Q: The target is a CMP/dCMP-type deaminase domain-containing protein from the Terrabacteria group, possibly just one domain of it.

Target sequence: MVNELERLLSNSNSPYDKECFSCIVVMKDGNTFSGVTVKNSVFRDAIYAEQAAIARAITSGYKYGDFAEIHIMVSTSNINDLRHINKDMIVEHFEPSSEVFLYDINRNSKIMKVGHLIFNIY

Starting minibinder sequence: QHYDPRDPRYRRHVRIMIRFLGFFSPRSPEFAELLRFIIGFAEQTIAESDDPRQRRQARRILRLARRELREKRSDAIAEIRRAFDRLQ

A model of the two together, with the target as the first chain:
């Protein structure tokens, strides 16, 4: 998982922001979908890595209840800053008992439950 | 600072909060915070809805959520969800 997340970071090439993210969503059937930050000159049009990964899963026919876990890596050492993930997208599609795995470029890791993201939306 | 209870985005957020209620212990501050948000939604619906059926369901949500908040219980989550679904 971590090696693939690190490899994916190279696909998120942009001159507009020094942080980028890679994401892998794991479905209950074992299938996976990846995403990377897609940066844009109009920053509000940028795509979060988790948006890209979740959108691919939905496009492939998966629905609420089919998502098992989500893995997100940041390209820096900033593992503790949850402001950079799209919490709205995650809580919409994952059950609250599902796990969020966070990694940084130094391979520090952190695990939390999706349920705890709900308070960072308000 | 009032949210419009007819706004589908606001209703979507309330639906997610009800869905997440059972994840938290009823004695936890997280459970209380979710209940306060749901109570606020119900109060705004009672005050602002033109539909008596919506106001009736919102009063049911309000009674149940206030009781769970006061007593630190999670016995009525399914009833709150059903009343919310009927309000739609």
């Amino acid at each position: 998982m971590v090696n693939e997340l690190e490899r994916l970071l190279s696909n998120s090439n942009s001159p507009y922001d020094k942080e980028c993210f890679s994401c892998i969503v794991v479905m209950k059937d074992g299938n996976t979908f990846s995403g990377v930050t897609v940066k844009n000159s109009v920053f509000r049009d940028a795509i979060y890595a988790e948006q890209a990964a979740i959108a691919r899963a939905i496009t492939s026919g998966y629905k609420y209840g089919d998502f098992a876990e989500i893995h997100i890596m940041v390209s820096t050492s900033n593992i503790n800053d949850l402001r950079h993930i799209n919490k709205d997208m995650i809580v919409e599609h994952f059950e609250p008992s599902s796990e969020v795995f966070l990694y940084d470029i130094n391979r520090n890791s952190k695990i939390m439950k999706v349920g705890h993201l709900i308070f960072n939306i308000y | 600072q009032h949210y419009d209870p007819r706004d589908p985005r606001y209703r979507r957020h309330v639906r997610i909060m009800i869905r997440f209620l059972g994840f938290f212990s009823p004695r936890s501050p997280e459970f209380a915070e979710l209940l306060r948000f749901i109570i606020g939604f119900a109060e705004q619906t009672i005050a602002e809805s033109d539909d008596p059926r919506q106001r009736r369901q919102a009063r049911r949500i309000l009674r149940l959520a206030r009781r769970e908040l006061r007593e630190k219980r999670s016995d009525a989550i399914a009833e709150i969800r059903r009343a919310f679904d009927r309000l739609q």

A: All structures and binding outcomes here are computed, not measured.

Q: What does F37→K do to the binder?

A: Predicted affinity rises. F37, in the binder's second helix, has no consistent contact with the target, and lysine only grazes target Y122, so the contacts explain little. K37 is carried forward.

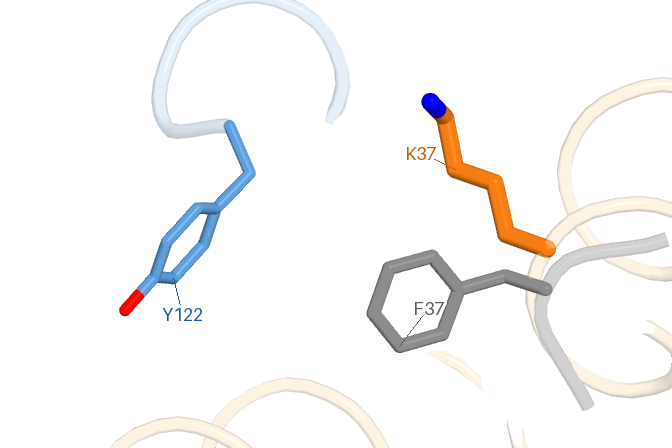
F37→K is shown with target Y122, the old side chain in gray, the new one in orange and the target in blue. Only one of the repeated predictions is pictured each time, with dashes for its possible hydrogen bonds; some don't hold up in repeat predictions, and the text doesn't count them.

Q: What about Y3→R + H13→R?

A: Predicted affinity is about level with the best design so far, which stays in place. Binder loop residue 3 loses its contact with target Y122, and residue 13, in the first helix, keeps Y122 but loses I121. Binder M17 and K37 now rest against Y122, perhaps offsetting this and other lost packing at target V91 and I118.

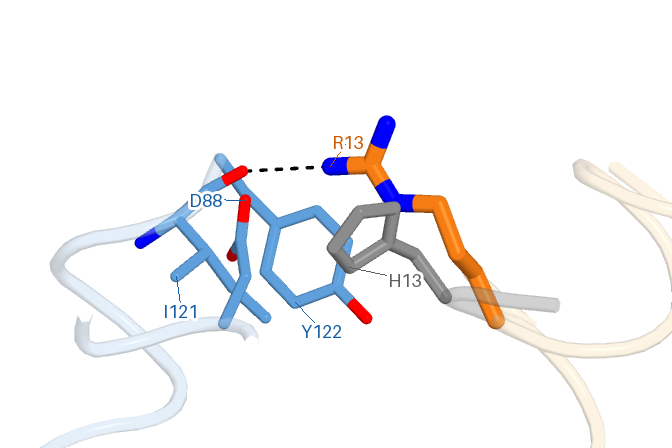
H13→R is shown with target D88, I121 and Y122.

Q: How does R19→N + F24→M fare?

A: It is expected to hurt badly, leaving no reliable bound structure, and is dropped. Binder R19, in the first helix, lies against target Y64 and hydrogen-bonds to it and to the backbone of V91 and E92. Asparagine is probably too short to span these. Binder loop residue F24 also gives up the ring that meets target H116 and F119, so this pair alone cannot assign blame.

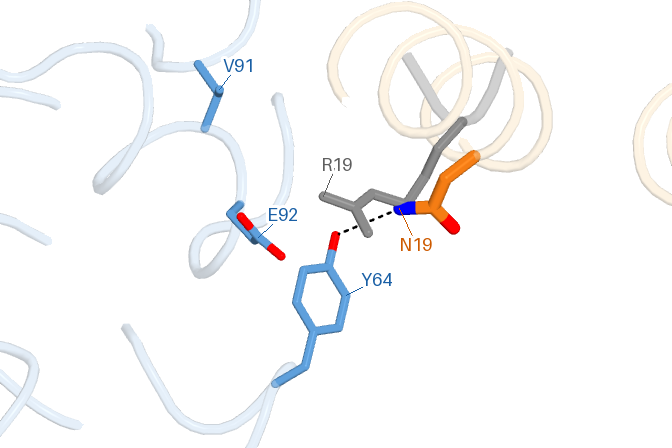
R19→N is shown with target Y64, V91 and E92.

Q: And R19→Y + F20→L?

A: Predicted affinity falls steeply, with no dependable placement of the binder, so neither mutation is kept. Tyrosine cannot reproduce arginine's several hydrogen-bond donors. Binder F20, also in the first helix, covers a nonpolar patch of target V91, P96, V114, G115 and I118, which the smaller leucine may underfill.

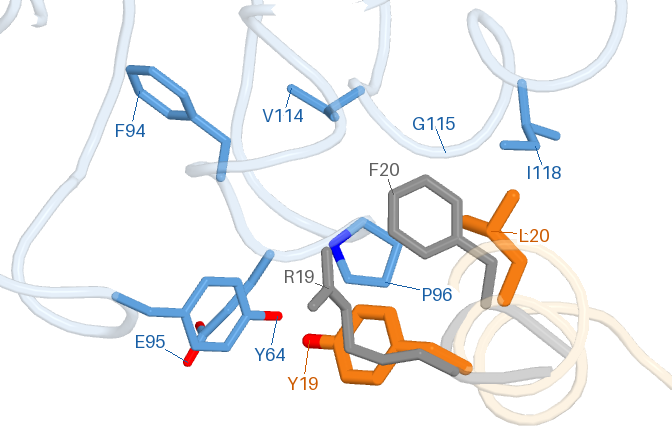
R19→Y + F20→L is laid onto the earlier design's pose, with target Y64, P96, V114 and I118 among the residues drawn.

Q: What happens with R9→I + F23→E?

A: This variant is predicted to impair binding severely and is set aside, with no convincing complex emerging. In the binder's first helix, R9 only brushes target Y122, whereas F23 lies across target P96, S97, K113, G115 and H116. Replacing that broad ring with a charge that favors water is the likelier cause, even with K113 nearby.

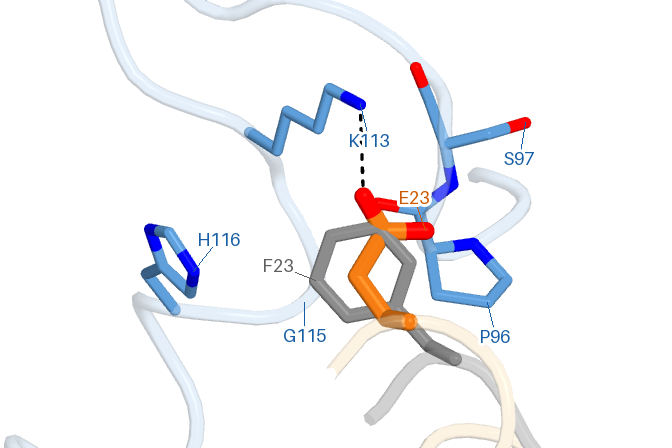
F23→E is shown with target P96, S97, K113, G115 and H116.

Q: What comes of F24→M + E30→L?

A: Predicted affinity hardly moves, so the best design so far stands. Binder M24 loses the contacts with target H116 and F119, while L30, in the second helix, keeps F119 and adds G115. Binder R12 and R15 gain salt bridges to target D88 and E92 respectively, but R19 loses hydrogen bonds and F20 leaves target V114. Since M24 is tolerated here, R19→N looks the likelier culprit in their earlier pairing.

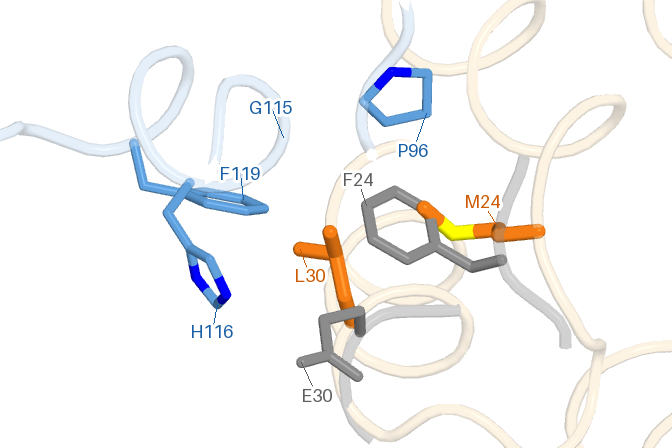
F24→M + E30→L is shown with target P96, G115, H116 and F119, the old binder laid onto the new pose.

Q: How about R19→Y + E30→W?

A: Predicted affinity drops sharply, no trustworthy pose remains, and the variant is discarded. Tryptophan may crowd target F119, which binder E30 touches. Yet every replacement of binder R19 accompanies a large loss, suggesting that its reach toward target Y64 and the nearby backbone matters, although it never changes alone.

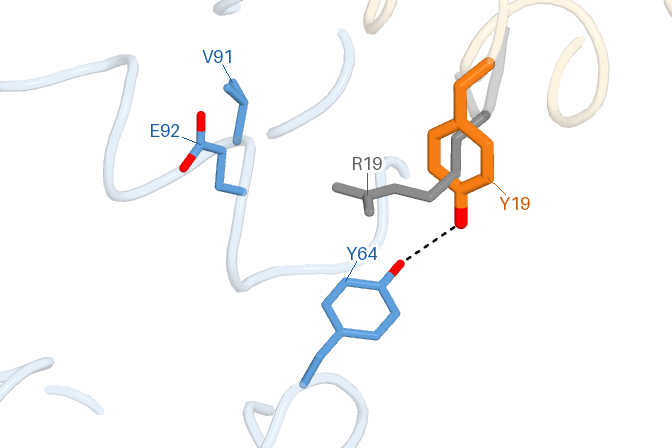
R19→Y is shown with target Y64, V91 and E92.

Q: What does F20→L + E30→K give?

A: It is expected to hurt greatly and is not retained, as the binder finds no credible position. Lysine reverses the charge beside target F119, but binder position 30 has already accepted an uncharged residue. F20→L recurs in two large losses, hinting that the patch around target V114 and I118 needs the full ring.

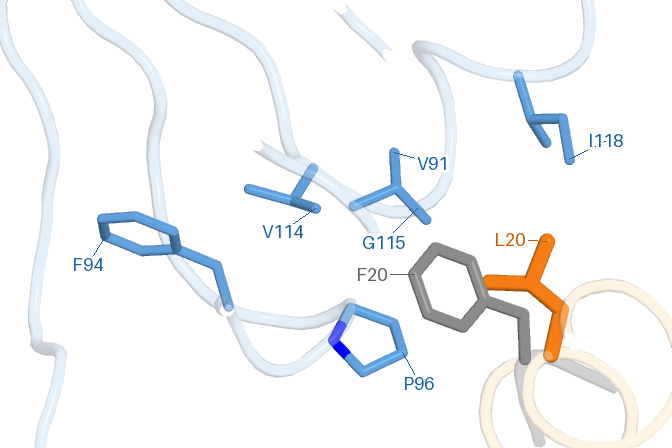
F20→L is shown with target V91, F94, P96, V114, G115 and I118.

Q: What is the effect of I16→F?

A: It is predicted to impair binding, so I16 stays. Both side chains, on the binder's first helix, touch target V91, E92 and I118. With phenylalanine, binder R12 loses its packing on target E92 and R19 its hydrogen bond to that residue's backbone. The bulkier ring may shift its neighbors, at a cost not repaid by new bonds from binder R12 to target D88 and from Y10 to Y122.

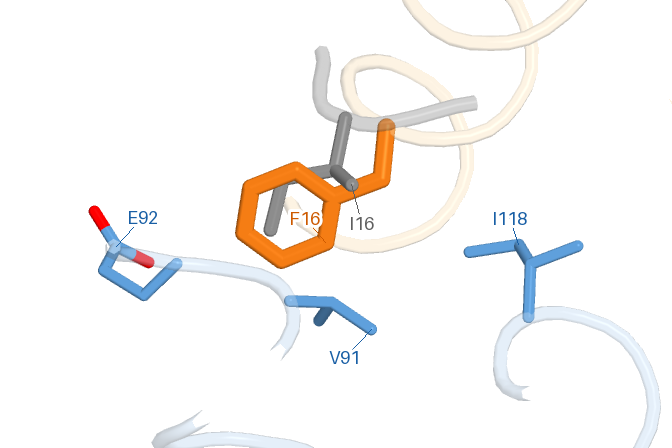
I16→F is shown with target V91, E92 and I118.

Q: And Y10→Q + L34→R?

A: Predicted affinity falls a long way, without a reliable complex, and the pair is dropped. Binder Y10, in the first helix, only skims target Y122, but L34, in the second, sits against target I118 and F119. A charge on that greasy surface is the more plausible problem.

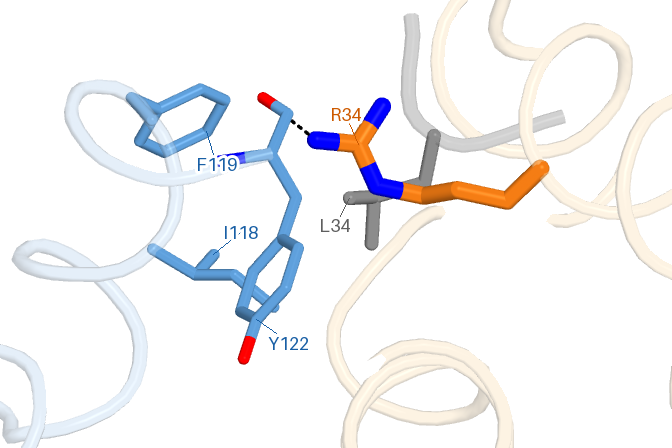
L34→R is shown with target I118, F119 and Y122.

Q: How does H13→Y + I16→T turn out?

A: It is predicted to improve binding and becomes the best design so far. Binder Y13 keeps histidine's contacts with target I121 and Y122, and extends to I118, packing against it and hydrogen-bonding to its backbone. The smaller T16 keeps target V91 and I118 but releases E92. Binder R9 also settles against target Y122, while R19 loses its bond to the E92 backbone. Tyrosine's ring and hydroxyl offer an attractive explanation, but neither mutation is tested alone.

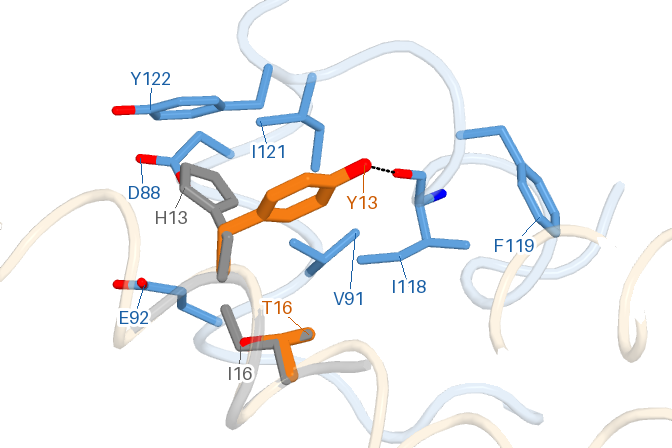
H13→Y + I16→T is shown with target residues including V91, E92, I118, I121 and Y122.

Q: What about F24→W?

A: Predicted affinity is essentially unchanged, and F24 remains. Tryptophan meets the same target residues, H116 and F119, so the larger ring apparently fits without adding anything useful.

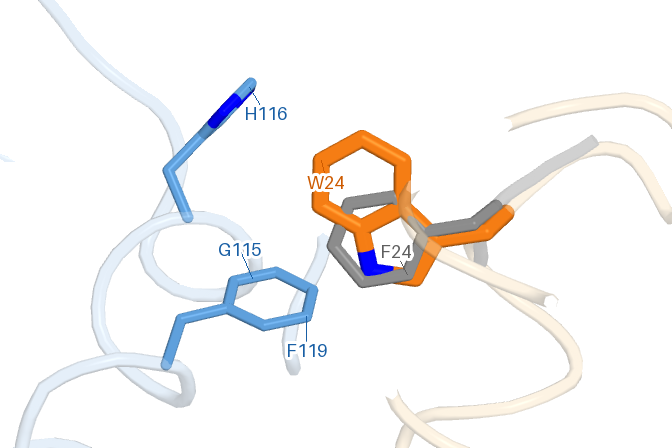
F24→W is shown with target G115, H116 and F119.

Q: What follows from T16→L + L34→E?

A: The pair is predicted to impair binding heavily, gives no dependable pose, and is left behind. Glutamate puts a charge where binder L34 meets nonpolar target I118 and F119. Leucine also changes the shape facing target V91 and I118, so either mutation could be responsible.

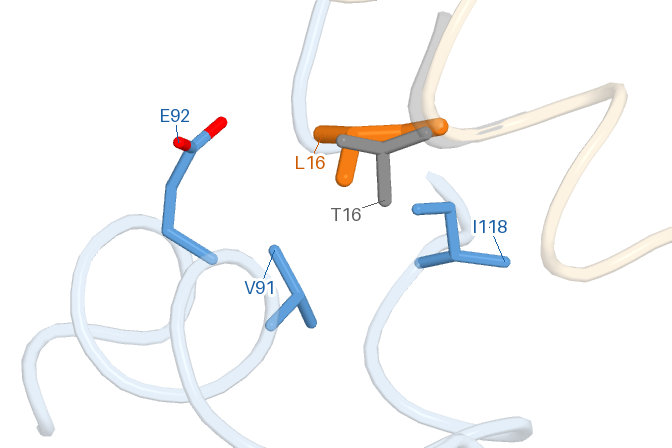
T16→L is shown with target V91, E92 and I118.

Q: How does F23→A + L34→D do?

A: Predicted affinity plunges and no convincing complex forms, so it is not adopted. Alanine removes the binder ring spanning target P96 to H116, and aspartate brings a short, charged group to target I118 and F119. Both plausibly strip away nonpolar packing.

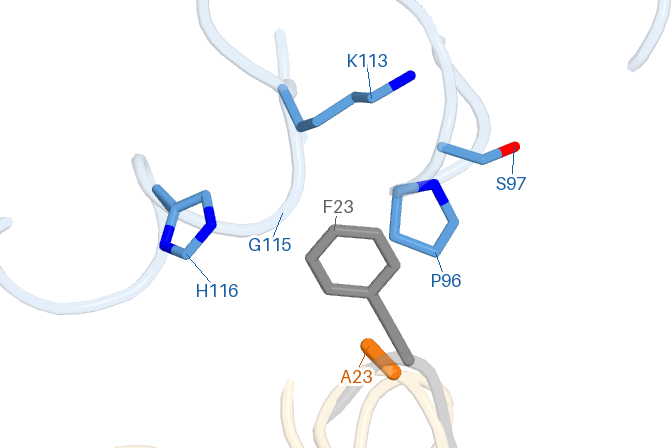
F23→A is laid onto the earlier design's pose, with target P96, S97, K113, G115 and H116.

Q: And F23→I + F24→P?

A: This is expected to hurt severely, with the binder's placement uncertain, and neither mutation is kept. Isoleucine is hydrophobic but lacks the flat face that binder F23 presents to target P96 and G115. Proline removes the ring beside target H116 and F119 and may also distort the binder's loop.

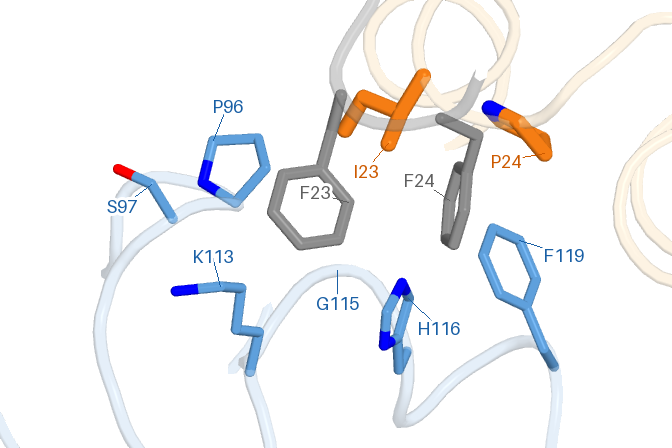
F23→I + F24→P is shown with target P96, S97, K113, G115, H116 and F119.

Q: What does T16→L + E30→V do?

A: Predicted affinity falls drastically, no reliable pose is found, and the variant is dropped. T16→L now appears in two large losses. Threonine and isoleucine both branch next to the backbone, and that shape may suit target V91 and I118 better than leucine or phenylalanine. Valine could also disturb the binder's second helix beside target F119, so the cause stays uncertain.

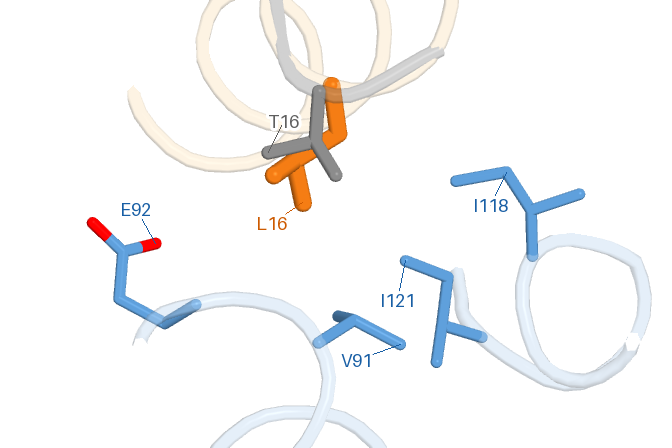
T16→L is shown with target V91, E92, I118 and I121.

Q: What about Y3→P + D51→S?

A: It is expected to help, and both mutations join the best design so far. Binder P3 rests against target Y122 as tyrosine does, while loop position 51 has no lasting target contact either way. Binder Y10 gains a backbone hydrogen bond to target Y122, and R9 loses its packing there. Proline may stiffen the loop helpfully, but the two contributions cannot be separated.

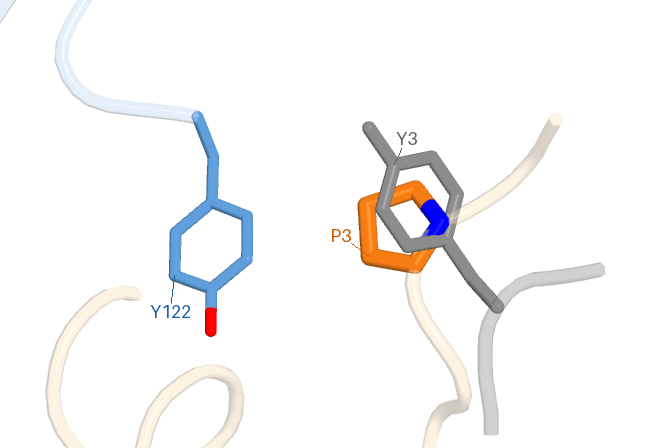
Y3→P is shown with target Y122.

Q: How does Y10→L + Y13→L fare?

A: Predicted affinity falls, so both tyrosines stay. The binder's leucines preserve the packing, L10 on target Y122 and L13 on I118, I121 and Y122. However, the hydrogen bonds from position 10's backbone to Y122 and from Y13 to the I118 backbone both vanish, suggesting that nonpolar contact alone is not enough here.

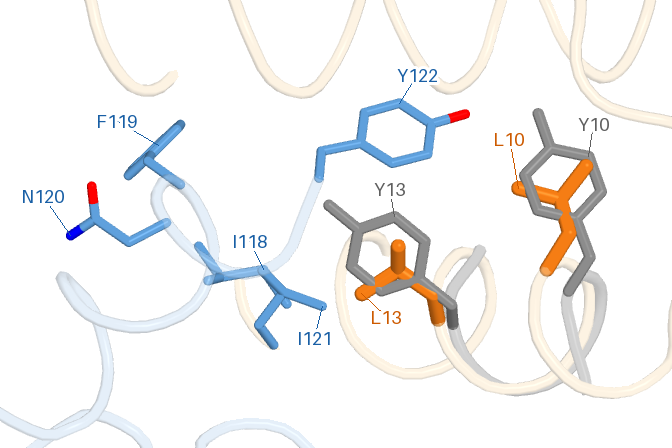
Y10→L + Y13→L is shown with target I118, F119, N120, I121 and Y122.

Q: Which design is best overall?

A: The one carrying Y3→P + H13→Y + I16→T + F37→K + D51→S. Its predicted affinity is far above that of the start, and its interface is modelled with confidence.

Final sequence: QHPDPRDPRYRRYVRTMIRFLGFFSPRSPEFAELLRKIIGFAEQTIAESDSPRQRRQARRILRLARRELREKRSDAIAEIRRAFDRLQ

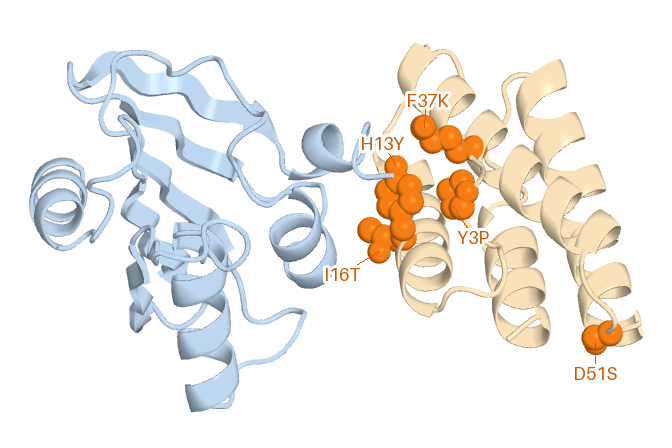
The whole final complex is shown with the target in pale blue, the binder in pale orange and the side chains that differ from the start as orange spheres.

Q: What does this target want from a binder?

A: The predictions favor a nonpolar center: binder F20 on the target's V91, P96, V114 and I118 patch, F23 across P96, G115 and H116, and L34 against I118 and F119. Around it, they favor hydrogen bonding, with binder R19 reaching target Y64 and the V91 backbone, Y13 the I118 backbone, and Y10's backbone Y122. Binder R12 retains a salt bridge to target E92.

At binder position 16 they favor threonine or isoleucine, and they keep proline at 3, lysine at 37 and serine at 51, for less clear reasons. Position 24 tolerates tryptophan, or methionine alongside L30. They disfavor charges at 23 or 34, smaller side chains at 20 or 23, leucine or phenylalanine at 16, and loss of R19, though most of this evidence comes from paired mutations.